How does a small helical protein settle onto a surface where exposed hydrophobic side chains lie among lysines, arginines and glutamates? It has to cover the greasy parts without burying a charge unpaired or pressing like charges together. That is the problem this site on SsrA-binding protein poses for a 92-residue minibinder.

The target sequence is: MKSVASNKKAFFDYKILDDLEAGLVLTGPEIKAIRAKQVNITGSYVKPFADESGNNELWWVGSHFAIDGDESRSKKLLLNKIEIERLVGKLTGKGLTILPLELYLSRGRAKLKIGLGSRKNQADKREELRRRDIDRDIDRQVTDRRAPTERGQASR

The starting binder is: MLEEFEGFSDDALEVLLQLAAHALDPKANPSDVQEAVEYYLDDDEDDDEEVKRAASIIRDLVAAGSAEARRVKRRIYDFAMNELYRRRRRRR

Structure prediction before any mutation:
Amino acid sequence: MKSVASNKKAFFDYKILDDLEAGLVLTGPEIKAIRAKQVNITGSYVKPFADESGNNELWWVGSHFAIDGDESRSKKLLLNKIEIERLVGKLTGKGLTILPLELYLSRGRAKLKIGLGSRKNQADKREELRRRDIDRDIDRQVTDRRAPTERGQASR
Amino acid sequence: MLEEFEGFSDDALEVLLQLAAHALDPKANPSDVQEAVEYYLDDDEDDDEEVKRAASIIRDLVAAGSAEARRVKRRIYDFAMNELYRRRRRRR
Repeated sequence: MKSVASNKKAFFDYKILDDLEAGLVLTGPEIKAIRAKQVNITGSYVKPFADESGNNELWWVGSHFAIDGDESRSKKLLLNKIEIERLVGKLTGKGLTILPLELYLSRGRAKLKIGLGSRKNQADKREELRRRDIDRDIDRQVTDRRAPTERGQASR
Repeated sequence: MLEEFEGFSDDALEVLLQLAAHALDPKANPSDVQEAVEYYLDDDEDDDEEVKRAASIIRDLVAAGSAEARRVKRRIYDFAMNELYRRRRRRR
């Protein structure tokens, strides 16, 4: 599998509970952009939409493909009906959302990993920021002096 | 016709599905559908005969433009979607 783009913001903002692979309806220029890694998926999302017959479809909205033409065209996701209904059924009333996680090439064909995400609360985000700072800083000693002393109420 | 598709690789079925879905979408720009078909027909990176066959079948159905051709595209879509789903389950 060759990764093309990853939605790092989704992993920061959401706890990913479940994922699956979806196919994509793409134009020729969009396929070329994927192979050239000229795609940005950050800030994009997946929206369920009922067709005229009431059957749910999943659409990928807000991606950016470096092409001549409509760079932000919404793209239909290709999933089996059972898979779609399972995801949509989990959304109802639960504060979950469907997120694009990773765009990749599988045997030369573009695929989008999508997932159910639960939005992290402020305490979870604060903890994740501390982990990211530690992981990014090779010189953890500077950061590891625990420079951000937890205020009494702000400790985890 | 569907007999032929039973022997297709997963890659060829995925192309067949993607192109059939695109061609069946009433909101799709016809030139975008044509460009996607041409991409697979002219793709030199991975010379898969079944992928090119899948693309040529959809090209010909789009060119025909008849109600019968539309029904055939719908049958192809249903077959490819269901077969890929069954194969995914069996790979476990």

All structures and outcomes here are computed rather than measured, with each effect drawn from a comparison of predicted interfaces. Each step makes edits to the running best binder and is judged against it.

If the binder carried V15I+E35K+E45L+D46M, would its predicted binding get stronger? No, it would weaken greatly, so the starting design stays. Before the edits, binder Val15 rests against target Arg109, Asp46 grazes that arginine, Glu35 meets target Pro29, and Glu45 pairs with target Arg35. The variant cannot be placed reliably, so its contacts are unknown. Removing three acids and adding a lysine plausibly suits this basic surface poorly.

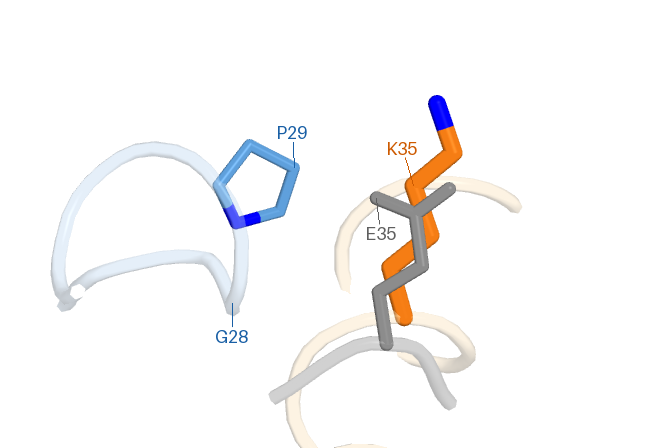
E35K is shown with the old side chain in gray, the new one in orange, and target Gly28 and Pro29 in blue. Here and below, any dashes link polar atoms that lie close in one sampled model; some don't hold up in repeat predictions, and the text doesn't count them.

May I ask whether E14D+M81I is bad news for predicted binding? No, it is good news, and both edits carry forward. Binder Glu14 pairs with target Lys111 but lies near the like charge of target Glu21. The shorter Asp14 keeps the salt bridge without that close approach. Binder Ile81 covers target Leu78, Leu79 and Asn80 as methionine does, while binder Ala36 eases away from target Thr27. Less repulsion is a likely explanation, though neither edit is tested alone.

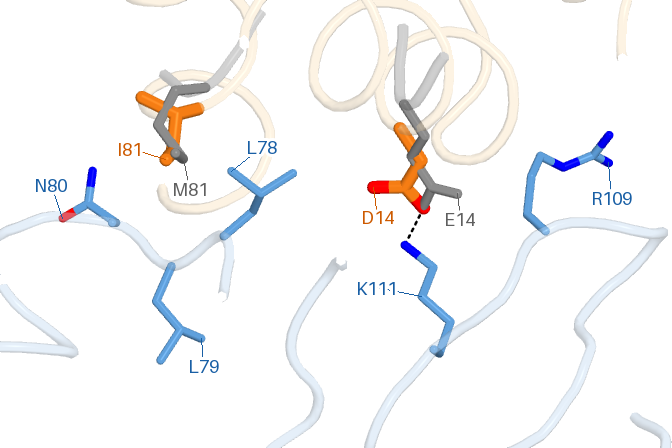
E14D+M81I is shown with target Leu78, Leu79, Asn80, Arg109 and Lys111.

Could you advise me whether H22L weakens or strengthens the modelled grip? It strengthens it greatly and joins the running best. In the binder's second helix, His22 touches target Val25 and hydrogen-bonds to the backbone of target Leu26. Leu22 gives up that bond but lies across target Val25, Leu26 and Thr27, and binder Tyr77 now reaches target Leu78. Broader nonpolar contact appears to be worth more here than the hydrogen bond.

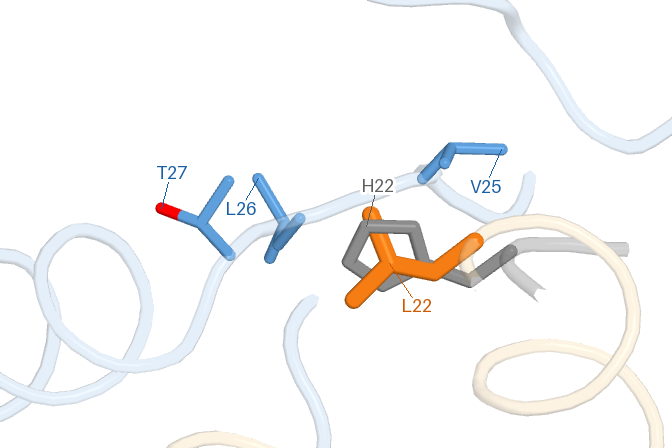
H22L is shown beside target Val25, Leu26 and Thr27.

With E35L+Y39W+Y40D, would predicted binding get stronger? No, it would weaken sharply, and these third-helix edits are dropped. Binder Leu35 keeps target Gly28 but loses Pro29 and glutamate's salt bridge to target Lys32. Binder Trp39 still meets target Ile31 and Lys32, without tyrosine's hydrogen bond to Arg35. Binder Asp40 trades contact with target Ile31 for a salt bridge to Arg109. The pose shifts, and binder Asn82 loses its hydrogen bond to target Asn80. The new charge pair apparently cannot offset the combined losses.

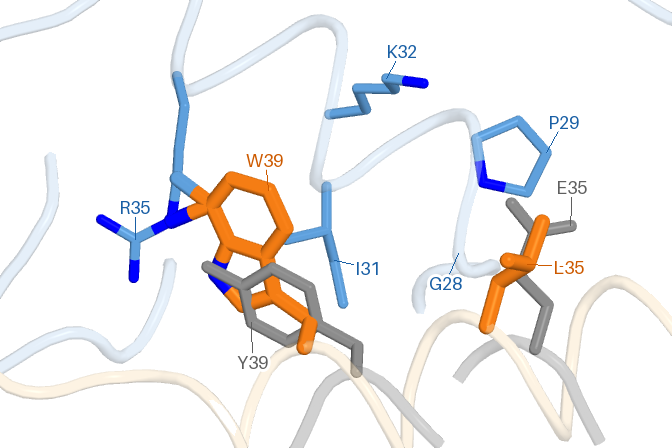
E35L+Y39W is shown with target Gly28, Pro29, Ile31, Lys32 and Arg35.

Is A20S+D25E+R88K bad news for computed binding? No, it is good news, and all three edits stay. In a binder loop, Asp25 only brushes target Arg73, whereas the longer Glu25 forms a salt bridge with it and leans on target Val25. Binder Lys88 preserves the pairing with target Glu83, and position 20 has no lasting contact either way. Elsewhere, contacts reshuffle: binder Ala21 gains target Leu78, for example, and binder Tyr40 moves from target Ile31 to Arg109. Glutamate's reach may explain the gain, but it is not isolated.

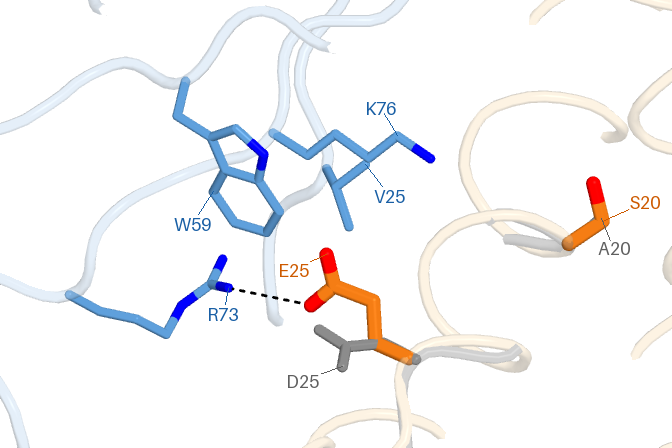
A20S+D25E is shown with target Val25, Trp59, Arg73 and Lys76.

Does A63R+R75E weaken or strengthen the predicted grip? Neither, it is essentially unchanged, and the running best stands. These positions, in the binder's fourth and fifth helices, make no stable contact with the target before or after, which probably explains why their charges matter so little.

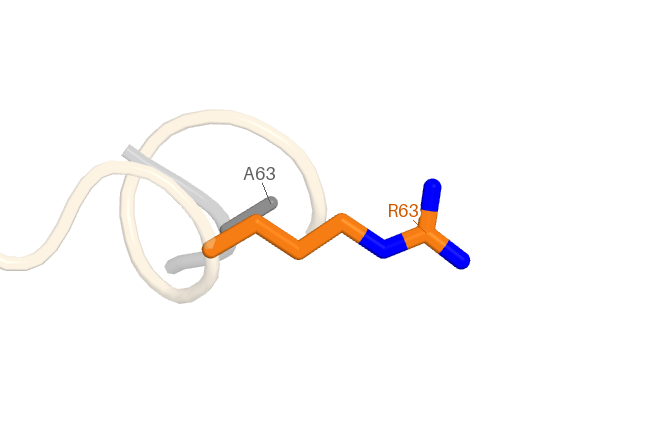
A63R is shown with no target residue near enough to draw.

If the binder carried D11F+L22F+E25A, would modelled binding get stronger? No, it would become much weaker, so none is kept. Binder Phe11 still lies against target Arg107 and Arg109 but cannot make aspartate's salt bridges to them. Binder Phe22 holds target Val25 and Thr27 but misses Leu26, and binder Ala25 loses target Val25 and Arg73. The binder shifts, taking its Asp32 away from target Thr27 and Gly28. Lost charge pairs and the bulkier ring at 22 could both contribute.

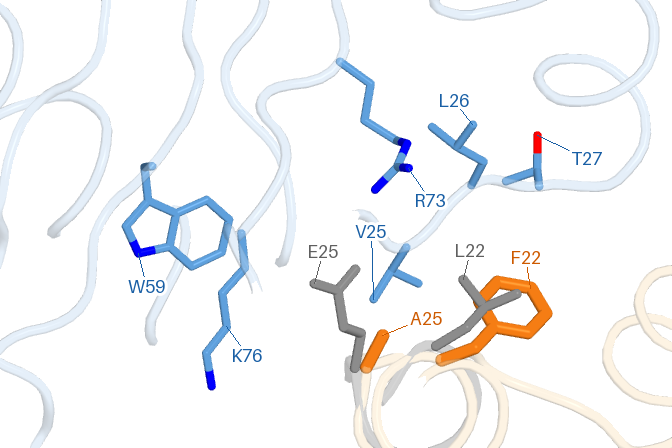
L22F+E25A is shown with target Val25, Leu26, Thr27, Trp59, Arg73 and Lys76.

May I ask whether D32E+Y39I+R89L+R92Q is bad news for predicted binding? No, it is good news, and this becomes the running best. Binder Glu32 keeps aspartate's contacts with target Thr27 and Pro29 and its backbone hydrogen bond to Gly28. Binder Ile39 gives up tyrosine's hydrogen bond to target Arg35, keeps Ile31, and adds Gly28 and Lys32. Binder Tyr40 regains target Ile31, although binder Glu45 and Ile81 lose target Arg35 and Leu78, respectively. Binder positions 89 and 92 stay off the interface, so a closer fit of the third helix is a reasonable guess.

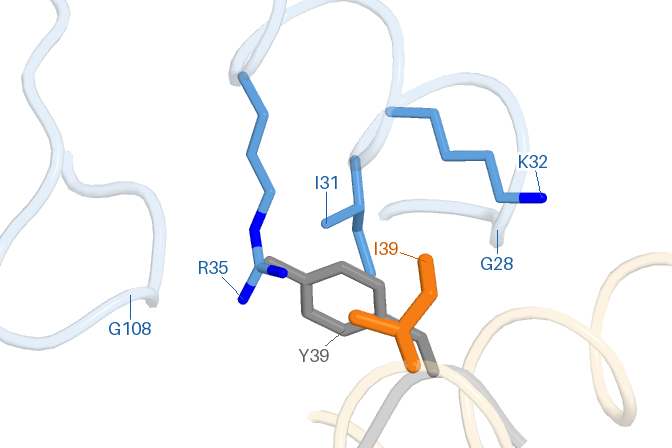
Y39I is shown with target Gly28, Ile31, Lys32, Arg35 and Gly108.

Could you tell me whether V72S weakens or strengthens the computed grip? Neither, it stays about the same, and valine remains. Neither side chain at this fifth-helix position holds on to the target. Binder Glu32 and Glu35 lose their packing against target Pro29 and Lys32, respectively, at no evident cost.

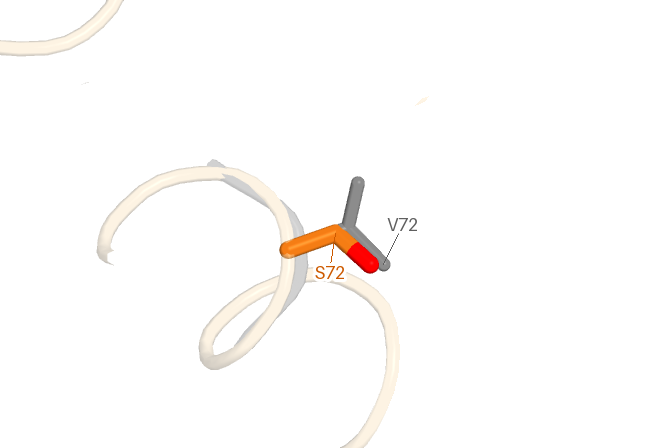
V72S is shown, with no target residue within drawing range.

Would L17F+E25L+D43E make predicted binding stronger? No, it would weaken instead, and the edits are set aside. Binder Phe17 keeps leucine's contact with target Leu78, and binder Glu43 keeps aspartate's salt bridge to target Arg35. Binder Leu25 still touches target Val25, now joined by binder Ala21, but cannot pair with target Arg73. That missing bridge is the clearest suspect, though the larger side chains at 17 and 43 may share the blame.

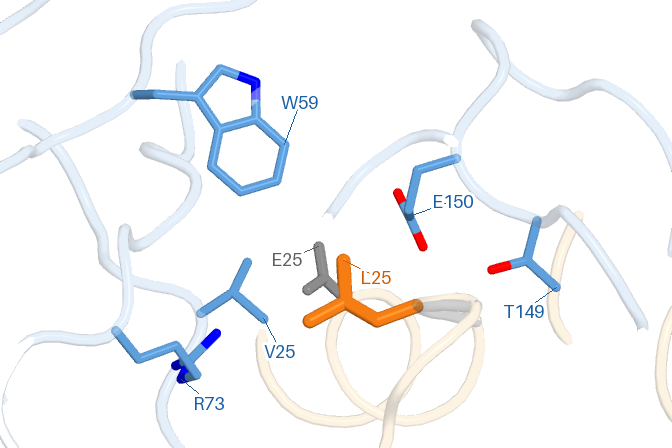
E25L is shown near target Val25, Trp59 and Arg73, with the old binder laid onto the new pose.

Is A21K+E25D+I39L+Y85W bad news for modelled binding? Yes, very bad news, and the running best is unchanged. Beforehand, binder Ala21 meets target Leu78, Glu25 pairs with target Arg73, Ile39 fits against target Gly28, Ile31 and Lys32, and Tyr85 covers target Asn80, Ile82 and Glu83. No trustworthy pose emerges for the variant, so its contacts cannot explain the result. A long, charged lysine beside the target's leucine is one possible difficulty.

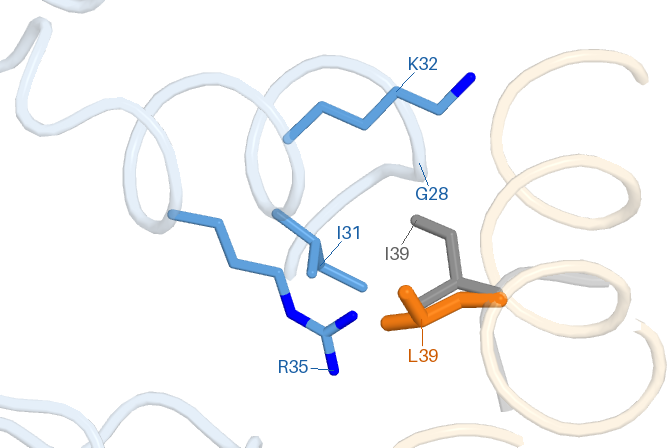
I39L is shown with target Gly28, Ile31, Lys32 and Arg35, the variant laid onto the earlier design's pose.

Does D11E+A21V+Y85L weaken or strengthen the predicted grip? It weakens it greatly, and nothing carries forward. Binder Glu11 touches target Arg107 and Arg109 but now forms a salt bridge only with Arg107. Binder Leu85 retains target Asn80 while losing the ring's reach to Ile82 and Glu83. Binder Val21 adds target Val25 to Leu78, yet binder Glu25 loses that valine, and binder Asn82 loses its hydrogen bond to target Asn80. The damage may be spread over several places.

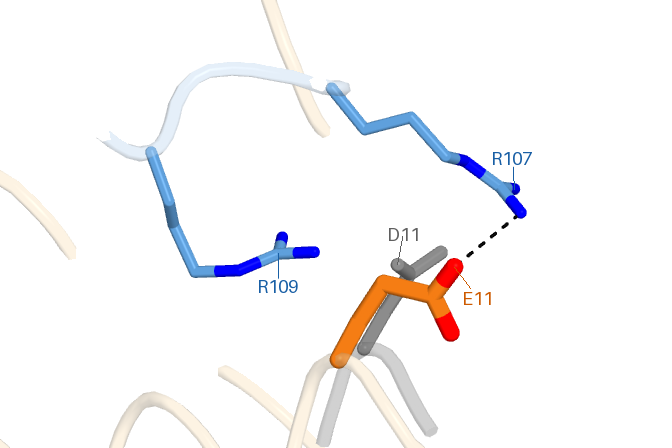
D11E is shown with target Arg107 and Arg109.

If the binder carried E50T, would computed binding get stronger? No, it would stay about the same, so glutamate remains. This fourth-helix position has no persistent target contact with either side chain. Binder Ile81 regains target Leu78, without apparent benefit.

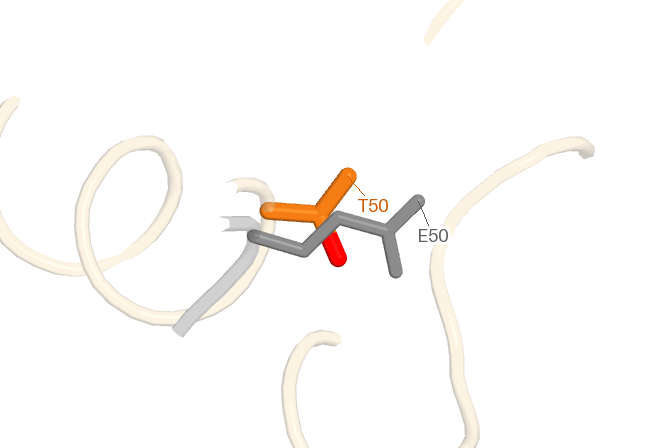
E50T is shown with no target residue close enough to appear.

May I ask whether L17R+E25Q+Y40L is bad news for predicted binding? Yes, the loss is large, and the edits are discarded. In the running best, binder Leu17 meets target Leu78, Glu25 pairs with target Arg73, and Tyr40 spans target Ile31 and Arg109. The variant's placement is too uncertain to read contacts from. Putting a charge at a hydrophobic contact, neutralizing an acid and removing a ring could each do harm.

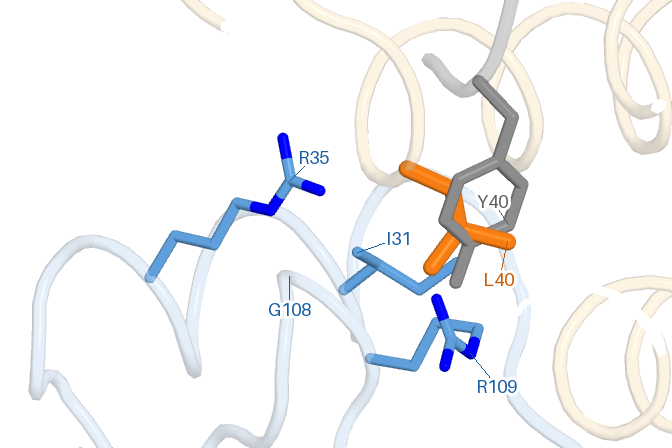
Y40L is shown with target Ile31, Arg35, Gly108 and Arg109, the variant laid onto the earlier design's pose.

Could you advise me whether A36L weakens or strengthens the modelled grip? Neither, it is essentially unchanged, and alanine stays. Both side chains, in the binder's third helix, merely skim target Leu26, Thr27, Gly28 and Ile31. Binder Val15 and Ile81 gain target Arg109 and Leu78, respectively, while binder Glu32 loses target Thr27, Pro29 and the backbone bond to Gly28. These changes may cancel out.

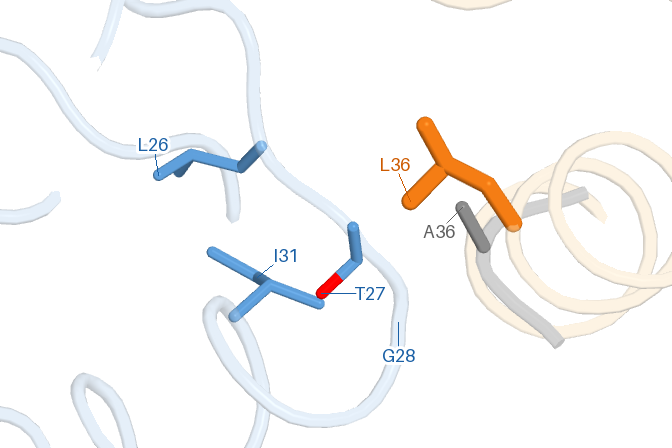
A36L is shown with target Leu26, Thr27, Gly28 and Ile31.

Which design is best overall? It carries E14D+A20S+H22L+D25E+D32E+Y39I+M81I+R88K+R89L+R92Q, has a confidently modelled interface, and is predicted to bind far better than the start.

Its sequence is: MLEEFEGFSDDALDVLLQLSALALEPKANPSEVQEAVEIYLDDDEDDDEEVKRAASIIRDLVAAGSAEARRVKRRIYDFAINELYRRKLRRQ

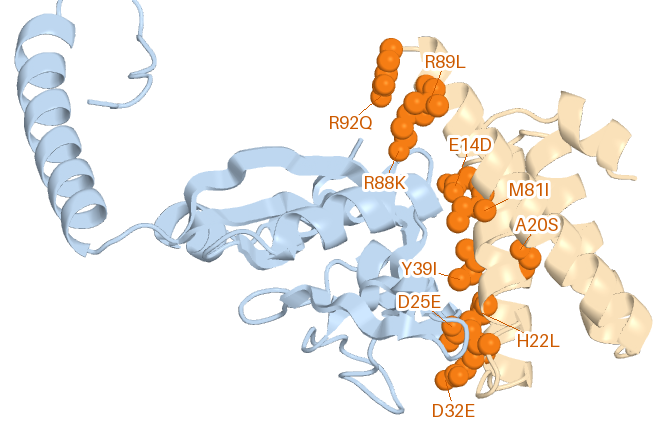
The whole final complex is shown with the target in pale blue, the binder in pale orange, and side chains that differ from the start as orange spheres.

What does this target want from a binder? The predictions favor moderately sized nonpolar side chains over its hydrophobic patches. The firmest case is binder Leu22 across target Val25, Leu26 and Thr27, the only gain traced to a single edit. Grouped edits also point to binder Leu17 and a small Ala21 beside target Leu78, and to binder Ile39 against target Ile31. Tyrosines appear to suit binder position 40, between target Ile31 and Arg109, and position 85, over target Asn80, Ile82 and Glu83.

Around these patches, the predictions favor acids of suitable length: binder Asp11 for target Arg107 and Arg109, Asp14 for target Arg109 and Lys111, Glu25 for target Arg73, Glu35 for target Lys32, and Asp43 for target Arg35. Binder Lys88 answers target Glu83. They disfavor combinations that strip the acids from binder positions 11, 25 or 35, put positive charge at 17 or 21, or replace those tyrosines, while edits confined to positions off the interface make little predicted difference.